Biochemist: A tryptophan on a strand of our target, an HMA domain-containing protein from Gemmatimonadota, touches both chains of an antibody Fv.

The target sequence is: MAEPKECGCHVRPLEPKAVPPDRATVTACLAVWGMGCPNCATRVRNALVGLQGVAATYVSLAPPIASVRYDPASVTESDLIAAVAGAAAGTSHEYWARILL

The starting Fv, numbered sequentially along each chain, is: VH: EVQLQESGPSLVKPSQTLSLTCSVTGDSLTSKDISWIRKFPGNKLEYMGYISYSGNTYYHPSLKSRISITRDTSKNQHYLQLSSVTTEDTATYYCANLPRGYWGEGTLVTVSA VL: DIVLTQSPATLSVTPGDSVSLSCRASQSISSLLHWYQQKSHESPRLLIKYATTLVSGIPSRFSGSGSGTDFTLSINSVETEDFGMYFCQQRLELPLTFGGGTKLEIK

Structural biologist: That is target W33. The site also includes target W96, loops bearing G34 and E94, and a helix bearing I81, A82 and A85. Every structure and binding verdict here comes from computation, not experiment.

Biochemist: Heavy-chain D33, in CDR-H1, hydrogen-bonds to the backbone of target E94. Good or bad for binding: D33Q?

Structural biologist: Very bad, by prediction. The design has no reliable bound arrangement, so contacts can't explain the loss. Perhaps the longer glutamine doesn't fit. The aspartate stays.

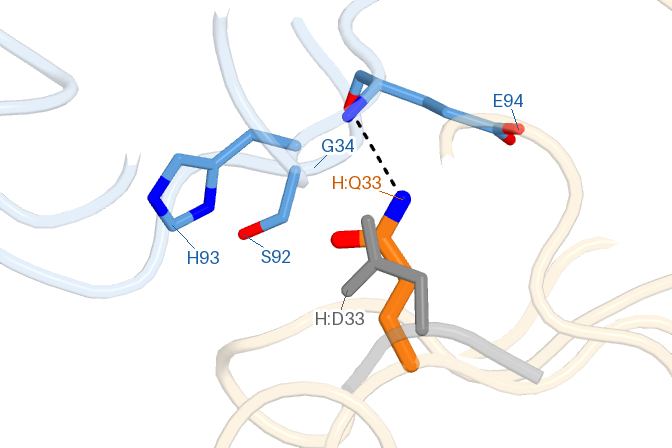
Heavy-chain D33Q near target G34, H93 and E94, with the old side chain gray, the new one orange and target residues blue. Throughout, dashed lines are the polar contacts of just the one model drawn; a bond that most other predictions lack is treated as absent in the text.

Biochemist: Light-chain L92, in CDR-L3, rests against target I81 and A82. Could L92I weaken the interaction?

Structural biologist: Unlikely; predicted binding stays similar. Isoleucine keeps target A82 but loses I81, while heavy-chain Y53 gains a hydrogen bond to the target G36 backbone. A similarly sized hydrophobic residue seems tolerated, but the mutation isn't kept.

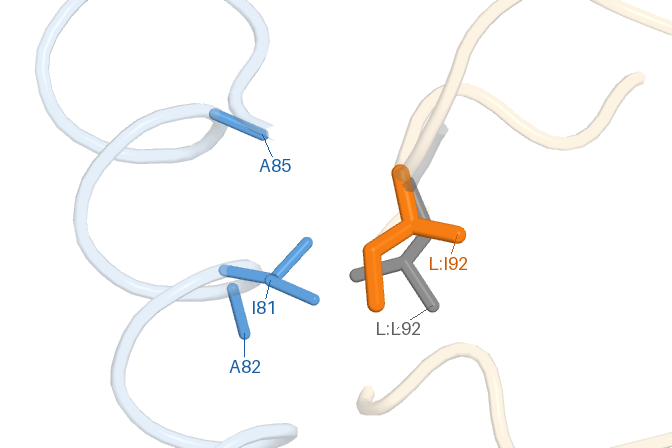
Light-chain L92I beside target I81, A82 and A85.

Biochemist: Heavy-chain N56, in CDR-H2, only grazes target M35. Tell me whether N56Q affects binding.

Structural biologist: It seems to: predicted binding improves greatly. Glutamine hydrogen-bonds to the backbone of target V32 and G34 and lies against W33. Its extra methylene probably brings the amide within reach. At target G36, heavy-chain Y53 gains a hydrogen bond and heavy-chain S54 loses its packing. This becomes the parent sequence, on which further mutations are made.

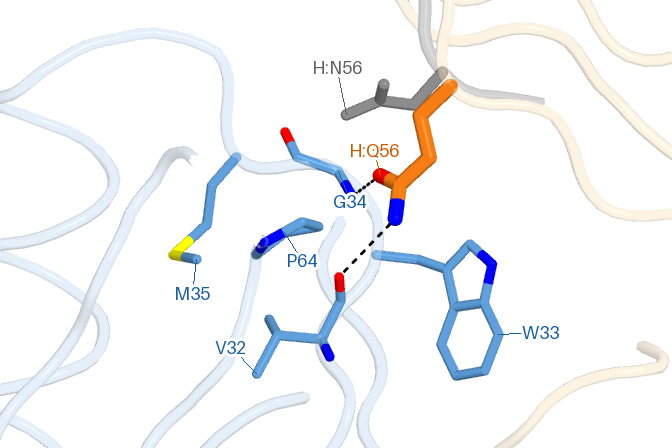
Heavy-chain N56Q beside target V32, W33, G34 and M35.

Biochemist: In CDR-H2, heavy-chain Y50 contacts target W33 and W96 and hydrogen-bonds to the G34 backbone, while heavy-chain T57 brushes target W33. Light-chain L92 meets target I81 and A82. Good or bad: heavy-chain Y50F/T57F with light-chain L92A?

Structural biologist: Bad, in the prediction, so none is kept. Heavy-chain F50 retains both tryptophans but lacks the hydroxyl for the hydrogen bond, and the heavy-chain F57 backbone bonds to target W33. Light-chain A92 hardly reaches the helix. Lost packing there may matter, but the mutations' effects can't be separated.

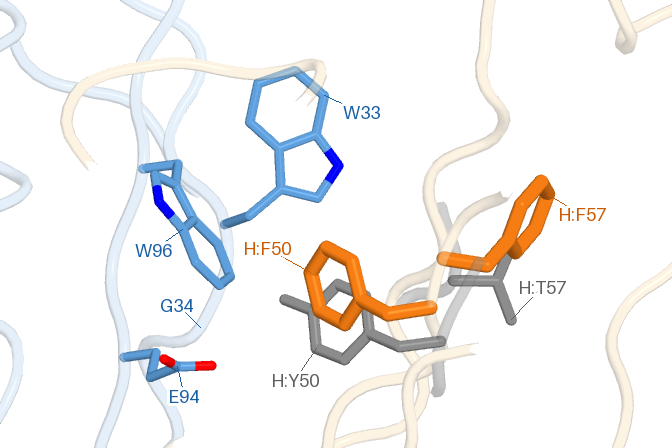
Heavy-chain Y50F/T57F near target W33, G34 and W96.

Biochemist: Heavy-chain S54 skims target M35 and G36, heavy-chain Q56 holds target V32, W33 and G34, and light-chain Y50, in CDR-L2, covers target A89. Could heavy-chain S54T/Q56I with light-chain Y50M weaken the interaction?

Structural biologist: Yes, it is predicted to weaken it greatly. Heavy-chain T54 meets target G36, but heavy-chain I56 has no lasting contact and light-chain M50 merely grazes target G86. Hydrogen bonds from heavy-chain Y53 and light-chain R91 also go, as does heavy-chain Y50's contact with target W33. Losing the glutamine's amide is one plausible cause. The parent sequence stands.

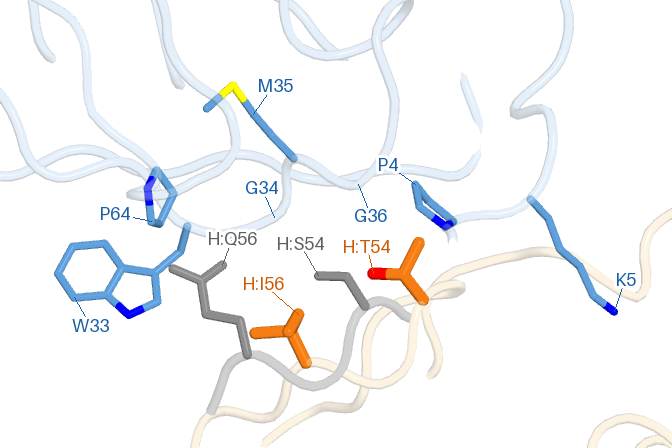
Heavy-chain S54T/Q56I near target W33, G34, M35 and G36.

Biochemist: Heavy-chain Y50 still engages target W33, W96 and G34, and light-chain L92 target I81 and A82. Heavy-chain L98, in CDR-H3, just reaches target E94. Tell me whether heavy-chain Y50S/L98N with light-chain L92F affects binding.

Structural biologist: It seems to: modelled binding improves, and all three enter the parent sequence. Light-chain F92 spans target S78, I81 and A82, while heavy-chain N98 remains marginal. Heavy-chain S50 and S52 meet target W33, and heavy-chain Y53 reaches target C40. The larger ring on the helix and extra room around the tryptophan may outweigh the lost hydrogen bonds, from the old tyrosine to target G34 and from heavy-chain Q56 to target V32. No single mutation can take the credit.

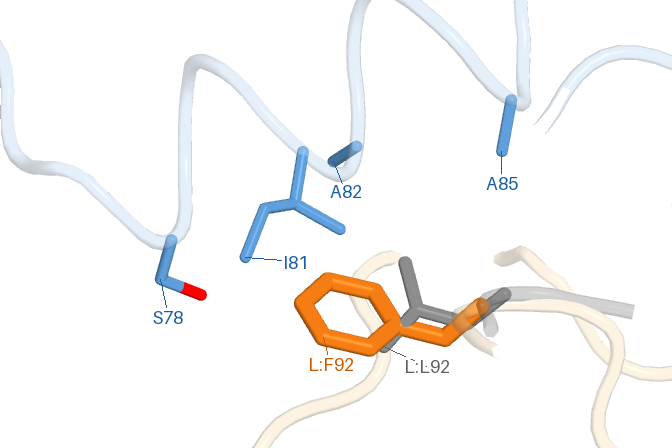
Light-chain L92F beside target S78, I81, A82 and A85.

Biochemist: Heavy-chain Q56 now lies against target W33, bonds to it through its own backbone, and bonds to the target G34 backbone. Good or bad: Q56N?

Structural biologist: Bad, as computed. Asparagine only brushes target W33 and M35. The same amide on a shorter arm does less, which suggests that reach matters. Glutamine stays.

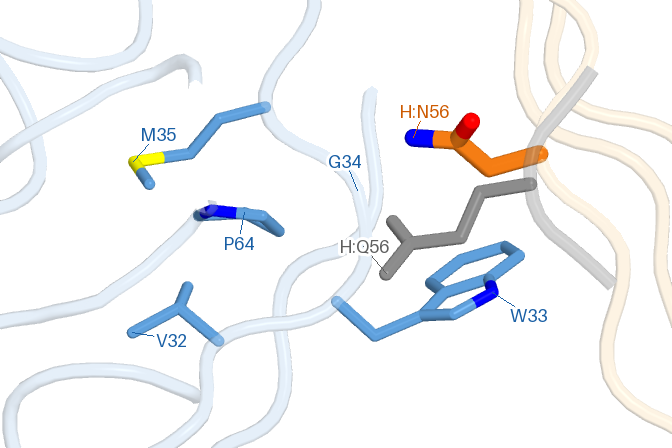
Heavy-chain Q56N beside target W33, G34 and M35.

Biochemist: Light-chain L32, in CDR-L1, sits against target A82 and A85. Could L32I weaken the interaction?

Structural biologist: Yes, weaker binding is expected, so leucine remains. Isoleucine keeps only target A85, and heavy-chain T30 loses a contact with target E6. Branching nearer the backbone probably stops it from covering both alanines.

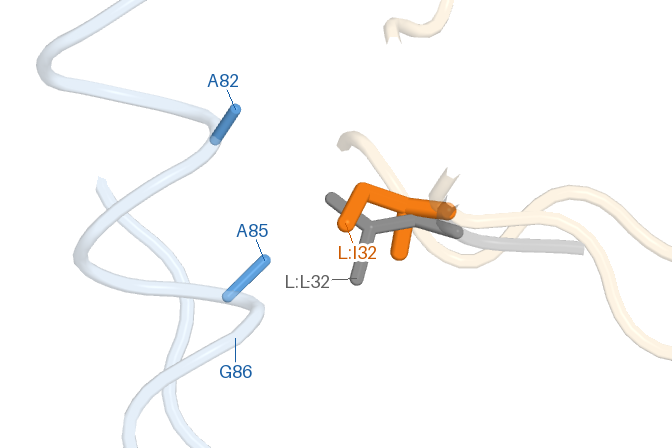
Light-chain L32I beside target A82, A85 and G86.

Biochemist: Heavy-chain N98 makes only glancing contact with target E94. Tell me whether N98Q affects binding.

Structural biologist: It doesn't appear to in the prediction. Glutamine is just as peripheral, so extra length seems to buy nothing here. Heavy-chain T30 and P99 lose touch with target E6 and H93, respectively. The parent sequence is unchanged.

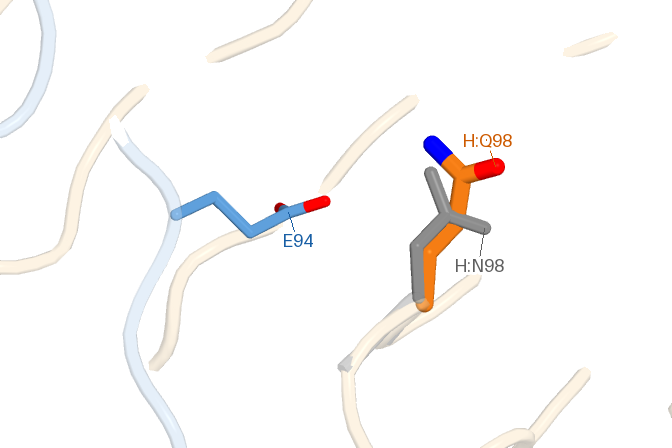
Heavy-chain N98Q near target E94.

Biochemist: Heavy-chain S52 touches target W33, heavy-chain Q56 bonds to target W33 and G34, and light-chain S30, in CDR-L1, skims target A82. Good or bad: heavy-chain S52Q/Q56H with light-chain S30I?

Structural biologist: Very bad, by prediction, and none is kept. No dependable complex emerges, so there are no contacts to interpret. Crowding beside target W33 and loss of the glutamine's bonds are only guesses.

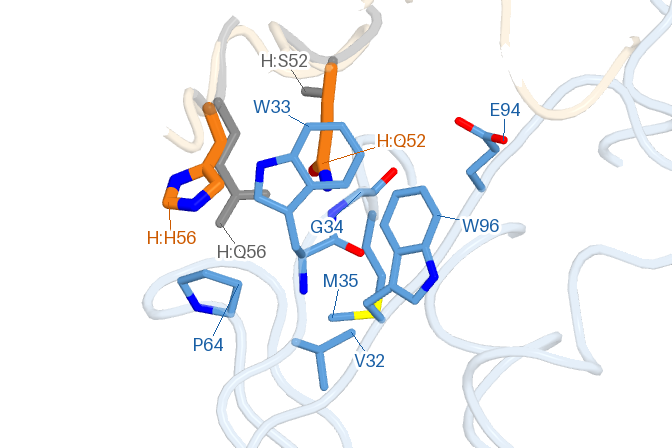
Heavy-chain S52Q/Q56H, laid onto the parent sequence's pose, near target V32, W33 and G34.

Biochemist: Light-chain L96, in CDR-L3, leans on target W96. Could L96P weaken the interaction?

Structural biologist: Yes, modelled binding weakens, so leucine stays. Proline still touches that tryptophan, heavy-chain R100 gains target S92, and heavy-chain T30 loses target E6. Those contacts don't clearly explain it; leucine may simply fit the ring better.

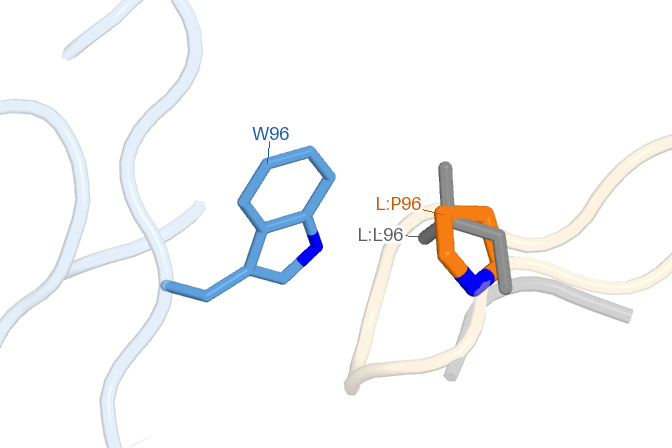
Light-chain L96P beside target W96.

Biochemist: Heavy-chain S31, in CDR-H1, has no consistent contact with the target. Tell me whether S31D affects binding.

Structural biologist: It doesn't appear to; computed binding is similar. Aspartate just grazes target H93, probably too lightly for its charge to help. It isn't carried forward.

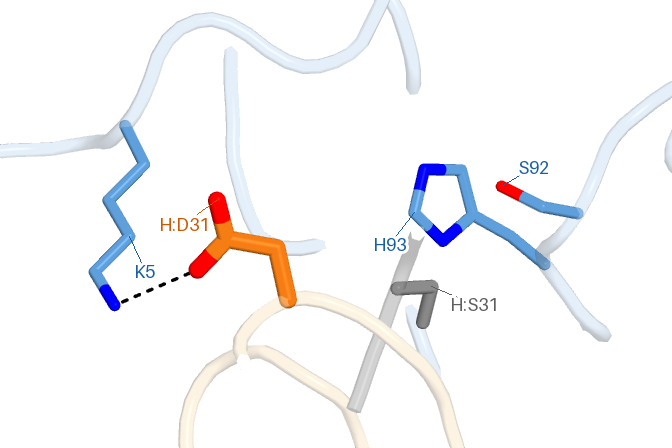
Heavy-chain S31D near target K5, S92 and H93.

Biochemist: Its neighbor, heavy-chain T30, rests on target E6. Good or bad: T30A?

Structural biologist: Neither, by prediction, and threonine stays. Alanine has no stable contact, so touching target E6 seems dispensable, and losing it probably doesn't explain the earlier setbacks.

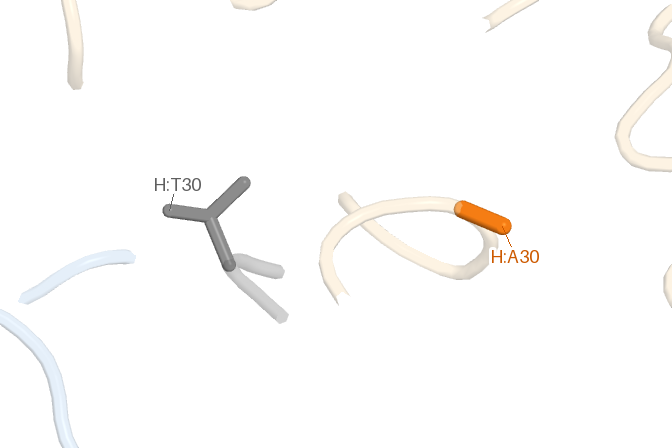
Heavy-chain T30A, with the old binder laid onto the new pose and no target residue close enough to draw.

Biochemist: Back to light-chain L96, against target W96. Could L96M weaken the interaction?

Structural biologist: Yes, it is expected to, and it isn't kept. Methionine retains the tryptophan, with the same shifts elsewhere as proline, and a close approach between heavy-chain D33 and target E94, both negative, disappears. Again the contacts give no clear cause, though both replacements suggest that leucine's shape matters.

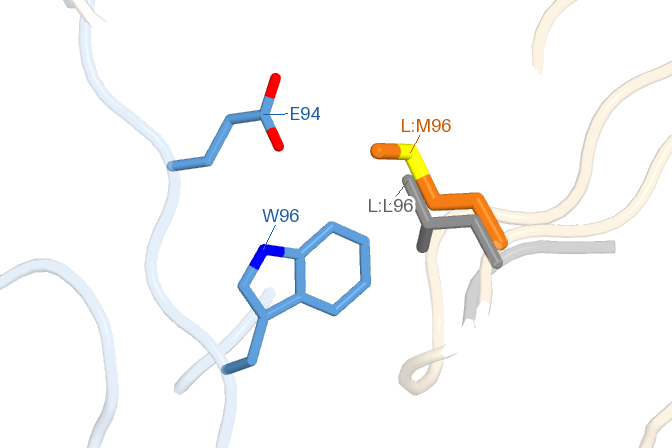
Light-chain L96M near target E94 and W96.

Biochemist: Heavy-chain S35, in CDR-H1, makes no sustained contact with the target. Tell me whether S35H affects binding.

Structural biologist: It seems to: predicted binding improves, and it joins the parent sequence. Histidine nestles against target W33, E94 and W96 and hydrogen-bonds to E94. Its polar aromatic ring probably fills space that serine leaves empty. Heavy-chain S54 and Q56 gain bonds to the backbone of target M35 and V32, respectively, though heavy-chain T57 and Y58 release target W33 and heavy-chain P99 releases target H93.

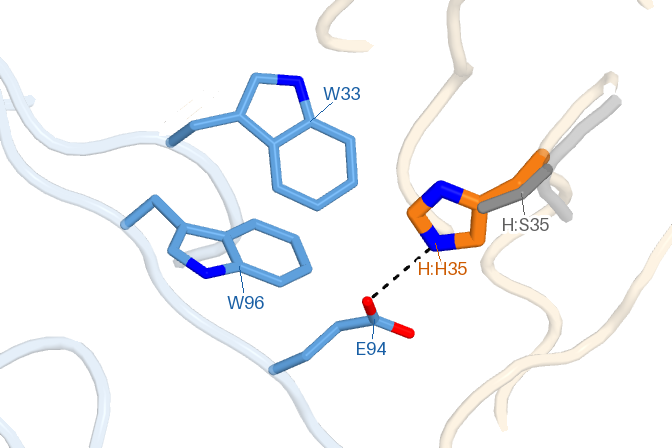
Heavy-chain S35H beside target W33, E94 and W96.

Biochemist: Light-chain L94, in CDR-L3, touches both target W33 and W96. Good or bad: L94N?

Structural biologist: Very bad, as modelled. Asparagine scarcely reaches target W96, and light-chain R91 stops packing against that ring too. A polar amide is probably a poor substitute for hydrocarbon here. Leucine stays.

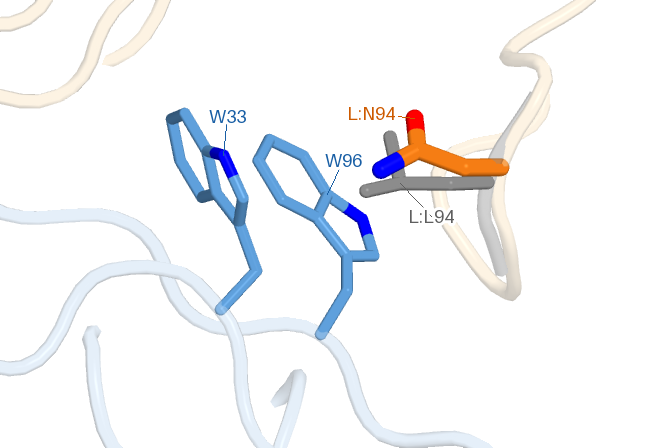
Light-chain L94N beside target W33 and W96.

Biochemist: With that leucine still against both tryptophans, could light-chain L94I weaken the interaction?

Structural biologist: Yes, predicted binding falls, so the parent sequence stands. Isoleucine touches both rings, and heavy-chain Y58 regains target W33, so lost contacts don't explain it. Shape seems to count as well as hydrophobicity.

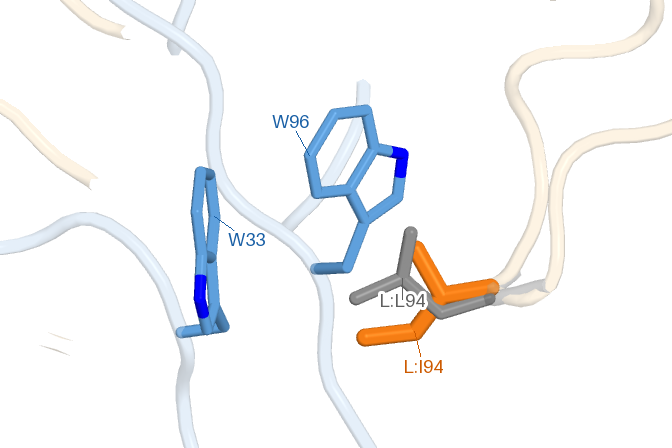
Light-chain L94I beside target W33 and W96.

Biochemist: Light-chain L32 still covers target A82 and A85. Tell me whether L32P affects binding.

Structural biologist: It seems to: computed binding weakens sharply, and the mutation is dropped. Proline has no steady hold on the target, and light-chain F92 loses target S78. As with isoleucine, reach is the likely problem, and proline may also distort the loop.

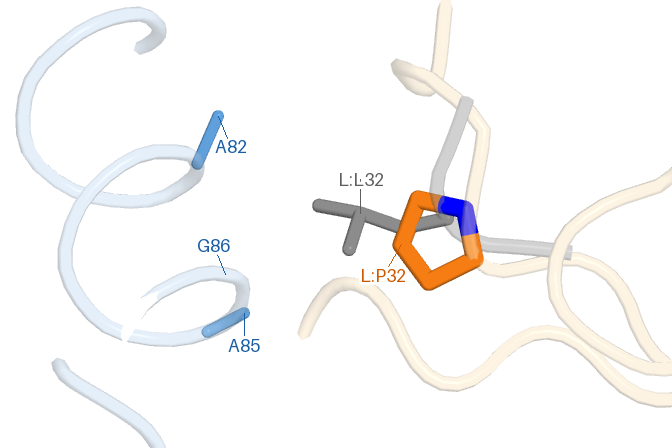
Light-chain L32P near target A82, A85 and G86.

Biochemist: Which design comes out best overall?

Structural biologist: The one with heavy-chain S35H/Y50S/N56Q/L98N and light-chain L92F. It is predicted to bind far better than the starting Fv, with a confidently modelled interface.

Its sequence is: VH: EVQLQESGPSLVKPSQTLSLTCSVTGDSLTSKDIHWIRKFPGNKLEYMGSISYSGQTYYHPSLKSRISITRDTSKNQHYLQLSSVTTEDTATYYCANNPRGYWGEGTLVTVSA VL: DIVLTQSPATLSVTPGDSVSLSCRASQSISSLLHWYQQKSHESPRLLIKYATTLVSGIPSRFSGSGSGTDFTLSINSVETEDFGMYFCQQRFELPLTFGGGTKLEIK

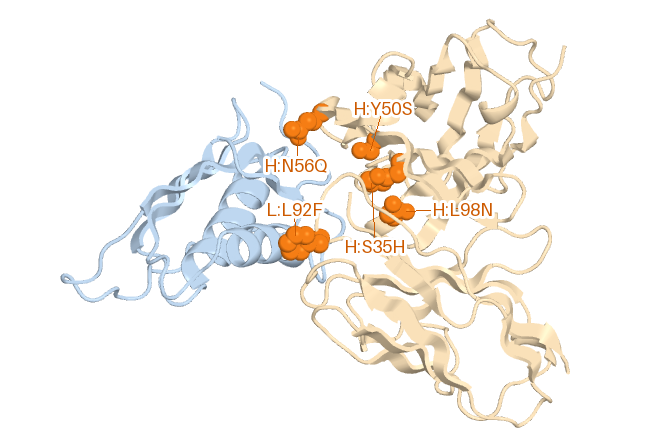
The whole final complex, with the target pale blue, the binder pale orange and side chains that differ from the start as orange spheres.

Biochemist: So what does this target want from a binder?

Structural biologist: The predictions favor a close fit around target W33 and W96, with polar partners alongside. The clearest gains come from heavy-chain Q56, an amide long enough to reach the backbone of target V32 and G34, and heavy-chain H35, a ring that meets both tryptophans and bonds to target E94. Light-chain L94 and L96 supply hydrophobic packing, and light-chain R91, never varied, forms a salt bridge with target E94.

On the target helix, they favor light-chain L32 across the alanines. An aromatic light-chain F92 and a small heavy-chain S50 are supported only in combination, together with heavy-chain N98. Heavy-chain T30A, S31D and N98Q make little predicted difference.

They argue against shortening heavy-chain Q56, swapping heavy-chain D33 for glutamine despite the nearby negative charge, putting a polar amide at light-chain 94, or placing proline at light-chain 32 or 96. Even isoleucine at light-chain 32 or 94, or methionine at light-chain 96, lowers predicted binding, so these positions appear to need leucine's particular shape.